# A minibinder for a putative bacterial tRNA methyltransferase

The target is a putative bacterial tRNA (cytidine(34)-2'-O)-methyltransferase, or possibly one domain of it.

Target sequence: MGLHVVLYQPEIPANTGNIARTCAATNTALHLIRPLGFSTDDKMLKRAGLDYWKFVDVTYYDSLDEFYKKNEGEFFYITKFGKKKHTDIDLTDRETNFYFIFGRETNGLPPEVIEANHDRCLRLPMTDSVRALNLSNTAAILVYEALRQQDYPGVK

Its site combines helical residues P13, A14, K43, M44, R47 and A48 with loop residues E11, I12, G37, F38 and S39, offering nonpolar surface, positive charge and exposed backbone.

The binder is a helical protein of 75 residues.

Starting sequence: QNYTVDELFDMAEEAKKDGDIARLDYARQEAERMLDEGEGNKNELYFLLIMIQQFAAELGATFEIKNAEKLAYYQ

Computed backbone of the complex, before any changes:
């Protein structure tokens, strides 16, 4: 019964910090799949903009398999290879947990994850001028699309 | 002589607090040497360089960063 952002092996501290801020502002849970590309000790998290970390429900996992075992709901994979737009999915059910799963900044999600979950892969439409948006922008767009569809539960 | 990435973060933060531009530049130089030699975590080293650049600007200084295009990717 809520929104979830899942970062698969995130590499850039500033992106994770910015996403944590979005999660704090939207009552969204944050899930981090190890290994991360940077230390998550308190000093590094503070440097990455952690005024918001204490307000975020953050959970760490050693693999996607561990994540799936501990979580139930609808899983969507955000990738340039998705054939559905981020707006093509029904996110209106406030009683369902919705998970938006994002890959590494350099290499995205593993190809086997994308292939196994083809019908659940979503793409943000964009012009040919860029290869991708910054990870934190993409996460904010997905969270706010779900909020828009649910008419902003719990936020003003 | 051989600083960890975390020690360089501490050095940069202390240099900023003290207004010590020379010490901040030393941290920049060491971070770039570590990148060149493949020492330490490169994601953290680029983040450190971004932080050093911001601190330098706040102190009224500008440092040239060797790989400015790559630095932008980490922002």
């Amino acid at each position: 019964m809520g929104l979830h952002v899942v970062l698969y092996q995130p590499e850039i501290p500033a992106n994770t910090g910015n996403i944590a801020r979005t999660c704090a502002a939207t009552n969204t849970a944050l899930h981090l799949i190890r290994p991360l590309g940077f230390s998550t000790d308190d000093k590094m998290l503070k440097r990455a903009g952690l005024d918001y970390w204490k307000f975020v429900d953050v959970t760490y996992y050693d693999s996607l398999d561990e994540f799936y075992k501990k979580n139930e709901g609808e899983f969507f994979y955000i990738t340039k290879f998705g054939k559905k737009k981020h707006t093509d999915i029904d996110l209106t059910d406030r009683e369902t947990n919705f998970y938006f799963i994002f890959g590494r900044e350099t290499n995205g999600l593993p190809p086997e994850v994308i292939e196994a979950n083809h019908d659940r892969c979503l793409r943000l439409p964009m012009t040919d001028s860029v290869r991708a948006l910054n990870l934190s922008n993409t996460a904010a767009i997905l969270v706010y699309e779900a909020l828009r569809q649910q008419d902003y539960p719990g936020v003003k | 002589q051989n600083y960890t990435v975390d020690e360089l973060f501490d050095m940069a933060e202390e240099a900023k607090k003290d207004g010590d531009i020379a010490r901040l530049d030393y941290a920049r130089q060491e971070a770039e040497r570590m990148l060149d030699e493949g020492e330490g975590n490169k994601n953290e080293l680029y983040f450190l360089l971004i932080m050093i650049q911001q601190f330098a600007a706040e102190l009224g200084a500008t440092f040239e960063i060797k790989n400015a295009e790559k630095l932008a990717y980490y922002q």

All structures and binding outcomes here are computer predictions, not measurements. Each round edits the binder and compares it with the reference, the best design so far.

## The target's G37–S39 loop

Round 1 combines D to N at position 10, N to R at 41 and N to F at 43, and the complex shows impaired predicted binding. In the reference, binder D10 forms salt bridges with target K43 and R47. Binder N41 and N43 hydrogen-bond to the backbone of target G37, and N43 also to that of E11. The variant cannot be placed reliably. Losing a charge and small polar side chains could explain this, but the edits cannot be judged separately.

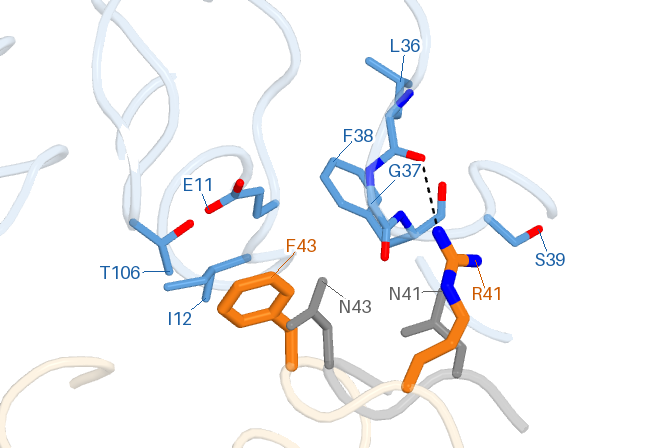
N to F at 43 and N to R at 41 near target E11 and G37, with old side chains gray, new ones orange and target residues blue. Here and below, any dashes link polar atoms that lie close in one sampled model; only those that persist from model to model count as bonds in the text.

Round 2 assesses E to P at position 44, and predicted binding is weaker than the reference's. Binder E44, in helix 3, lies against target F38 and M44 and hydrogen-bonds to the backbone of S39. With proline the binding mode is uncertain, plausibly because it lacks both the reach and the polar tip, and can distort a helix.

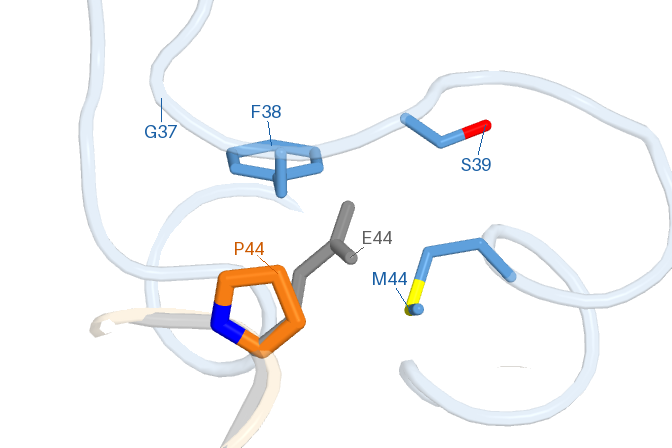
E to P at 44, laid onto the earlier pose, beside target F38, S39 and M44.

## The surface around target M44

In round 3, predicted binding with F to V at position 47 improves greatly. Binder F47, in helix 3, rests on target P13, M44, R47 and A48, and valine keeps these contacts except that with R47. Elsewhere, binder D6 is no longer close to the like-charged target D41, while binder N43 loses its packing against target E11 and binder Y73 its hydrogen bond to target E105. The smaller side chain may let the helix settle more comfortably on this nonpolar patch. This variant becomes the reference.

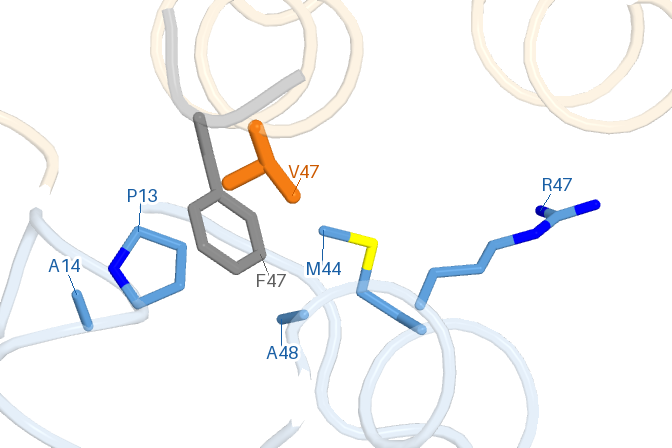
F to V at 47 among target P13, A14, M44, R47 and A48.

In round 4, the predicted effect of V to I at position 47 is strongly detrimental. Valine's contacts with target P13, M44 and A48 give way to an uncertain placement. Isoleucine adds only one carbon, and the larger phenylalanine does dock, so size alone is no explanation. Shape may matter, but the contacts leave this open.

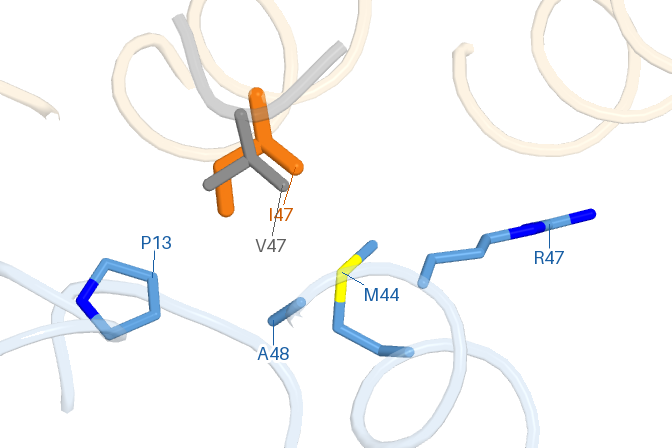
V to I at 47 beside target P13, M44, R47 and A48.

With round 5's D to A at position 10, E to V at 44 and M to F at 51, the binder's hold is expected to loosen sharply. Alanine cannot form D10's salt bridges, and valine cannot make E44's hydrogen bond to target S39. Binder M51 has no lasting contact to lose. No dependable complex emerges, and the lost polar interactions are likely but unseparated causes.

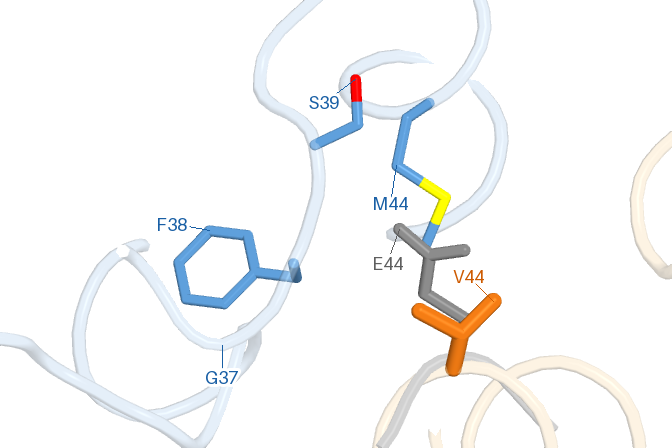
E to V at 44, laid onto the earlier pose, near target F38, S39 and M44.

According to the prediction, round 6's variant, F to L at position 9, binds far worse than the reference. Binder F9, in helix 1, lies against target M44 and R47, whereas the leucine variant finds no convincing position. A flat aromatic ring suits methionine and arginine side chains, which suggests that hydrophobicity alone is insufficient here.

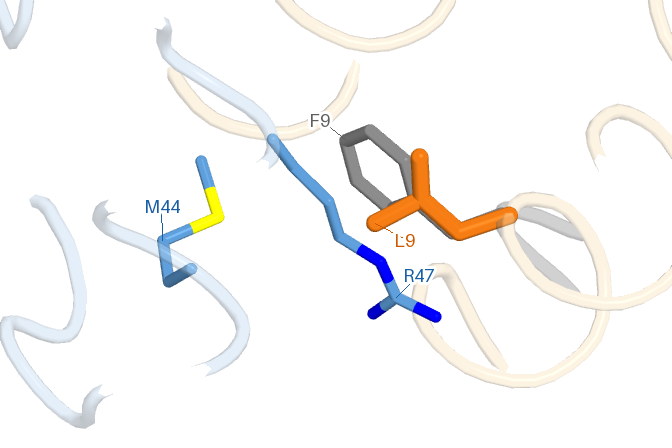
F to L at 9, laid onto the earlier pose, with target M44 and R47.

Following round 7's N to F at position 41, the complex shows severely impaired predicted binding. Binder N41 reaches from a loop to hydrogen-bond with the backbone of target G37. Phenylalanine's side chain cannot do this, and the docking becomes unreliable. Together with round 1, this suggests a preference for a compact polar residue.

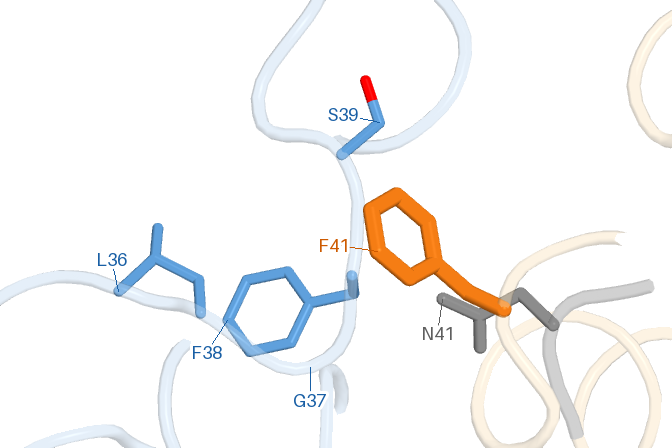
N to F at 41 beside target L36, G37, F38 and S39.

## Target R47 and I12

Round 8 assesses D to N at position 6, M to N at 51 and Y to E at 73, and predicted binding is much stronger than the reference's. Binder position 6 trades salt bridges with target K43 and R47 for a hydrogen bond to R47. Binder N51 reaches the backbone of R47, where methionine made no lasting contact. Binder E73 only grazes target I12, against which tyrosine rested, while binder Y74 gains contact with target P13. The new backbone bond and added packing may outweigh the losses, though no single edit can be credited. All three carry forward in the new reference.

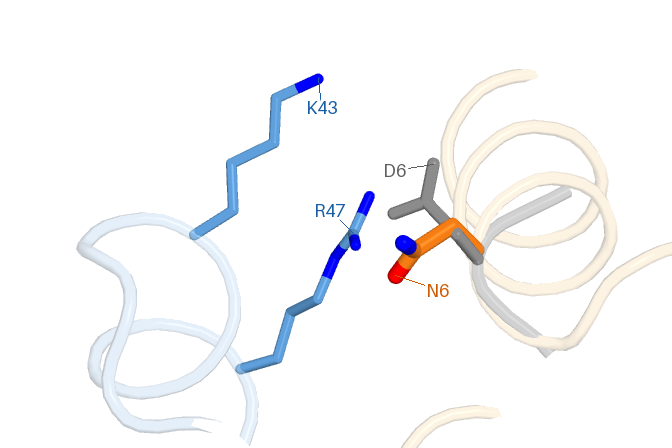
D to N at 6 with target K43 and R47.

## The binder's termini and helices

In round 9, predicted binding with Q to S at position 1, F to Y at 55 and F to L at 63 holds about level. None of these binder positions engages the target consistently, before or after, which probably explains the tolerance. The reference stays.

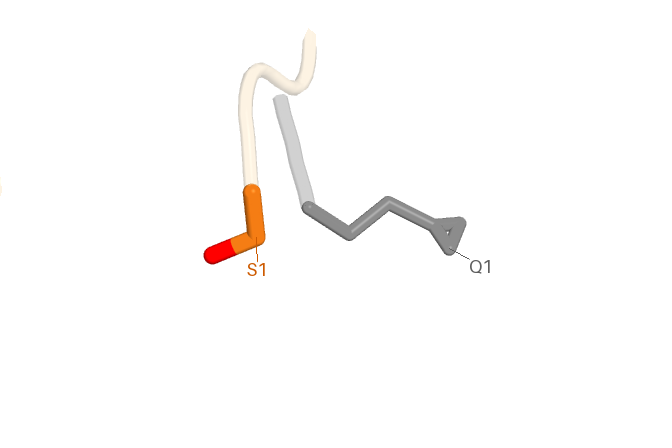
Q to S at 1, with no target residue close enough to draw.

In round 10, the predicted effect of Q to S at position 1 alone is essentially neutral. Neither polar side chain finds a regular partner on the target from the binder's N-terminus.

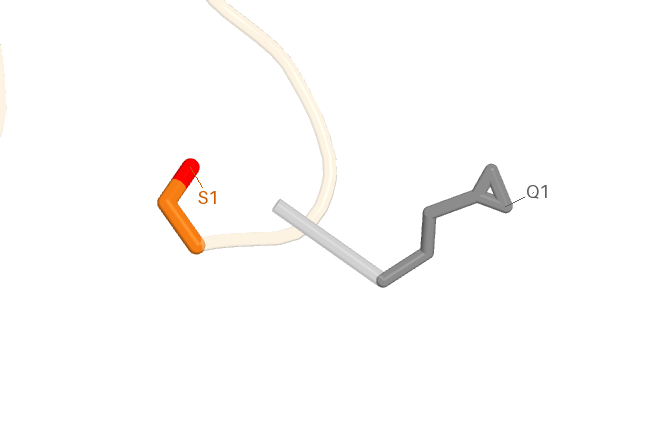
Q to S at 1, with the old binder laid onto the new pose and no target residue in range.

With round 11's Q to R at position 75, the binder's hold is expected to stay much the same. Both versions of its last residue merely brush target A14, and the added charge finds no salt bridge.

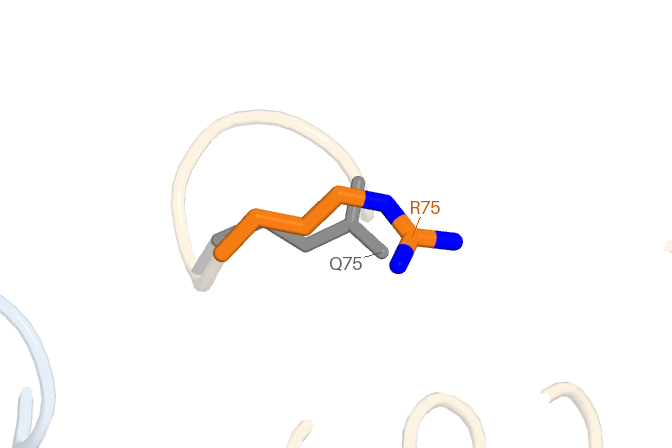
Q to R at 75, with no target residue near enough to show.

According to the prediction, round 12's variant, with Q to S at position 1, F to Y at 55 and Q to R at 75, binds about as well as the reference. Binder positions 1 and 55 remain uninvolved and 75 still only skims target A14, so combining these edits adds nothing evident.

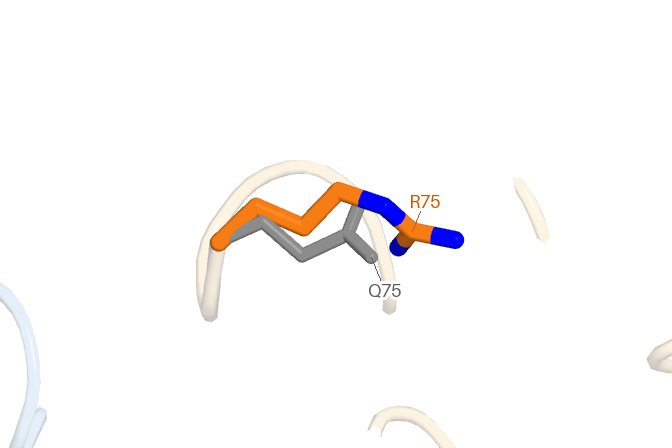
Q to R at 75 in the combined variant, with no target residue within drawing distance.

Following round 13's E to D at position 14, the complex shows roughly unchanged predicted binding. The edit shortens an acidic side chain in binder helix 1, and neither length makes lasting contact with the target.

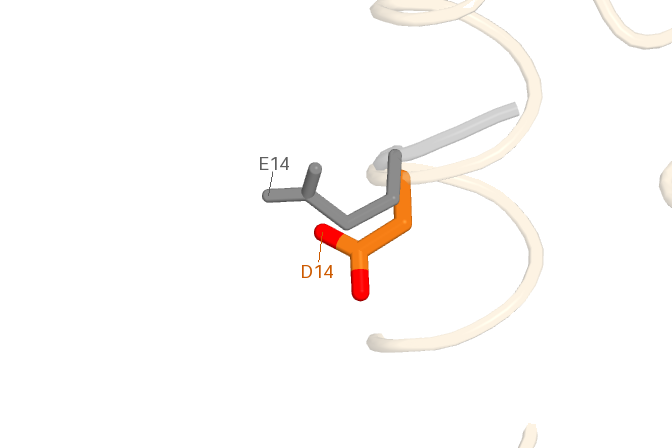
E to D at 14, with no target residue close enough to appear.

## The flanks of the interface

Round 14 assesses N to S at position 6, E to D at 13 and E to R at 73, and predicted binding is much weaker than the reference's. Binder S6 only grazes target R47, where asparagine made a hydrogen bond. Binder D13 keeps the salt bridge to R47, and binder R73 lies more fully against target I12 than glutamate does. The lost hydrogen bond is a candidate cause, but the shorter acid or the charge reversal could also contribute.

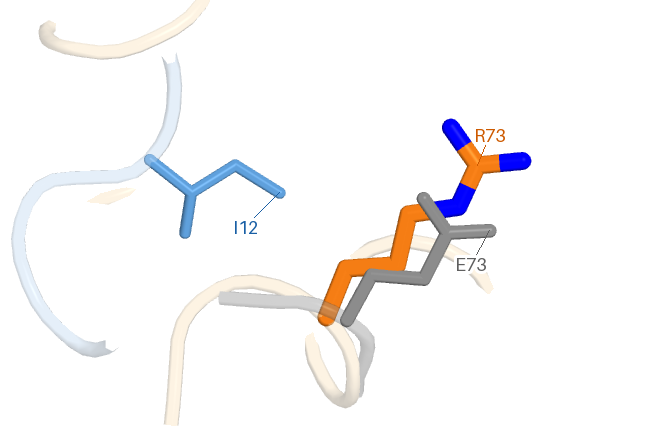
E to R at 73 beside target I12.

In round 15, predicted binding with F to Y at position 55 alone holds about steady. Neither ring in binder helix 3 engages the target consistently, and the added hydroxyl gains no partner there.

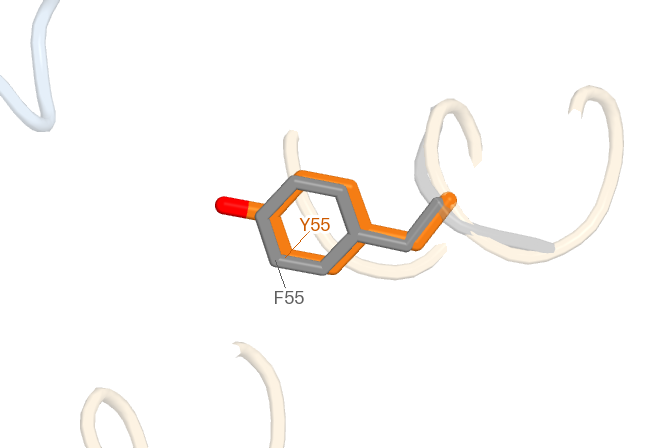
F to Y at 55, with no target residue in drawing range.

In round 16, the predicted effect of Y to V at position 74 is detrimental. Binder Y74, in helix 4, covers target I12 and P13, while valine reaches only I12. Aromatic rings stack well against proline, so the lost P13 contact is a reasonable explanation.

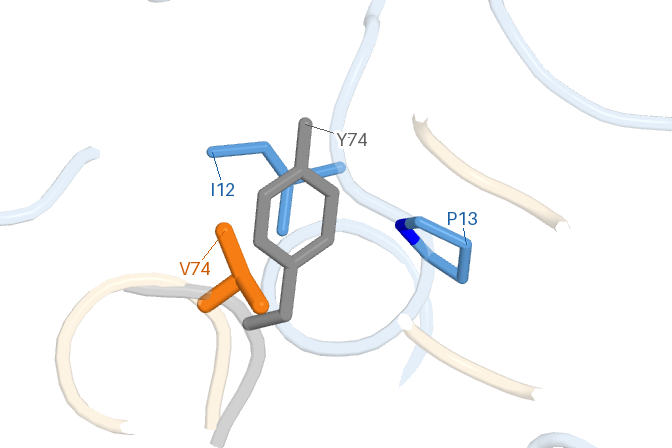
Y to V at 74 with target I12 and P13.

With round 17's D to E at position 10, E to F at 13 and N to E at 51, the binder's hold is expected to loosen markedly. In the reference, binder D10 and E13 form salt bridges with target R47, and N51 bonds to its backbone. The edits lengthen one acid, remove another and replace an amide with a charge. The variant has no reliable placement, perhaps because this network is disrupted, though each edit's share is unknown.

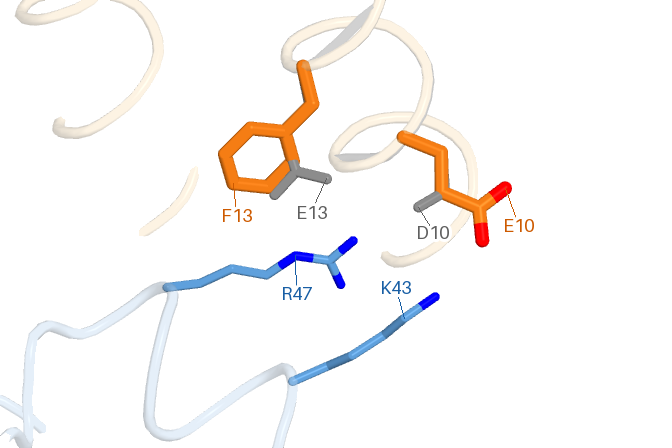
E to F at 13 and D to E at 10, laid onto the earlier pose, near target K43 and R47.

## The whole interface

The best design is the round 8 reference, carrying D to N at position 6, F to V at 47, M to N at 51 and Y to E at 73. It is predicted to bind far better than the start, with a confidently modelled interface.

Final sequence: QNYTVNELFDMAEEAKKDGDIARLDYARQEAERMLDEGEGNKNELYVLLINIQQFAAELGATFEIKNAEKLAEYQ

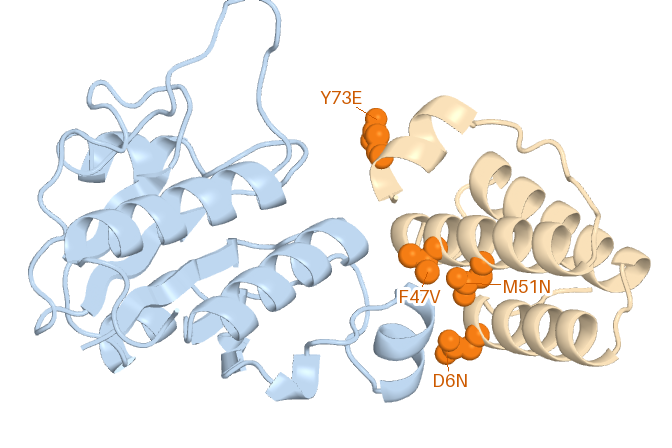
The final complex, with the target pale blue, the binder pale orange and side chains that differ from the start as orange spheres.

The predictions favor a binder with specific nonpolar shapes: valine at 47 against target P13, M44 and A48, an aromatic ring at 9 against target M44 and R47, and another at 74 over target I12 and P13. Along the target's backbone they favor hydrogen-bonding side chains, with binder N41 at G37, N43 at E11 and G37, and E44 at S39. Around target R47, the favored design places acids at 10 and 13 and asparagines at 6 and 51. The evidence for these four positions, and for 43 and 73, comes only from combined edits.

The predictions argue against isoleucine or phenylalanine at binder position 47, leucine at 9, valine at 74, phenylalanine at 41 and proline at 44. The substitutions tried at 1, 14, 55, 63 and 75 make little predicted difference.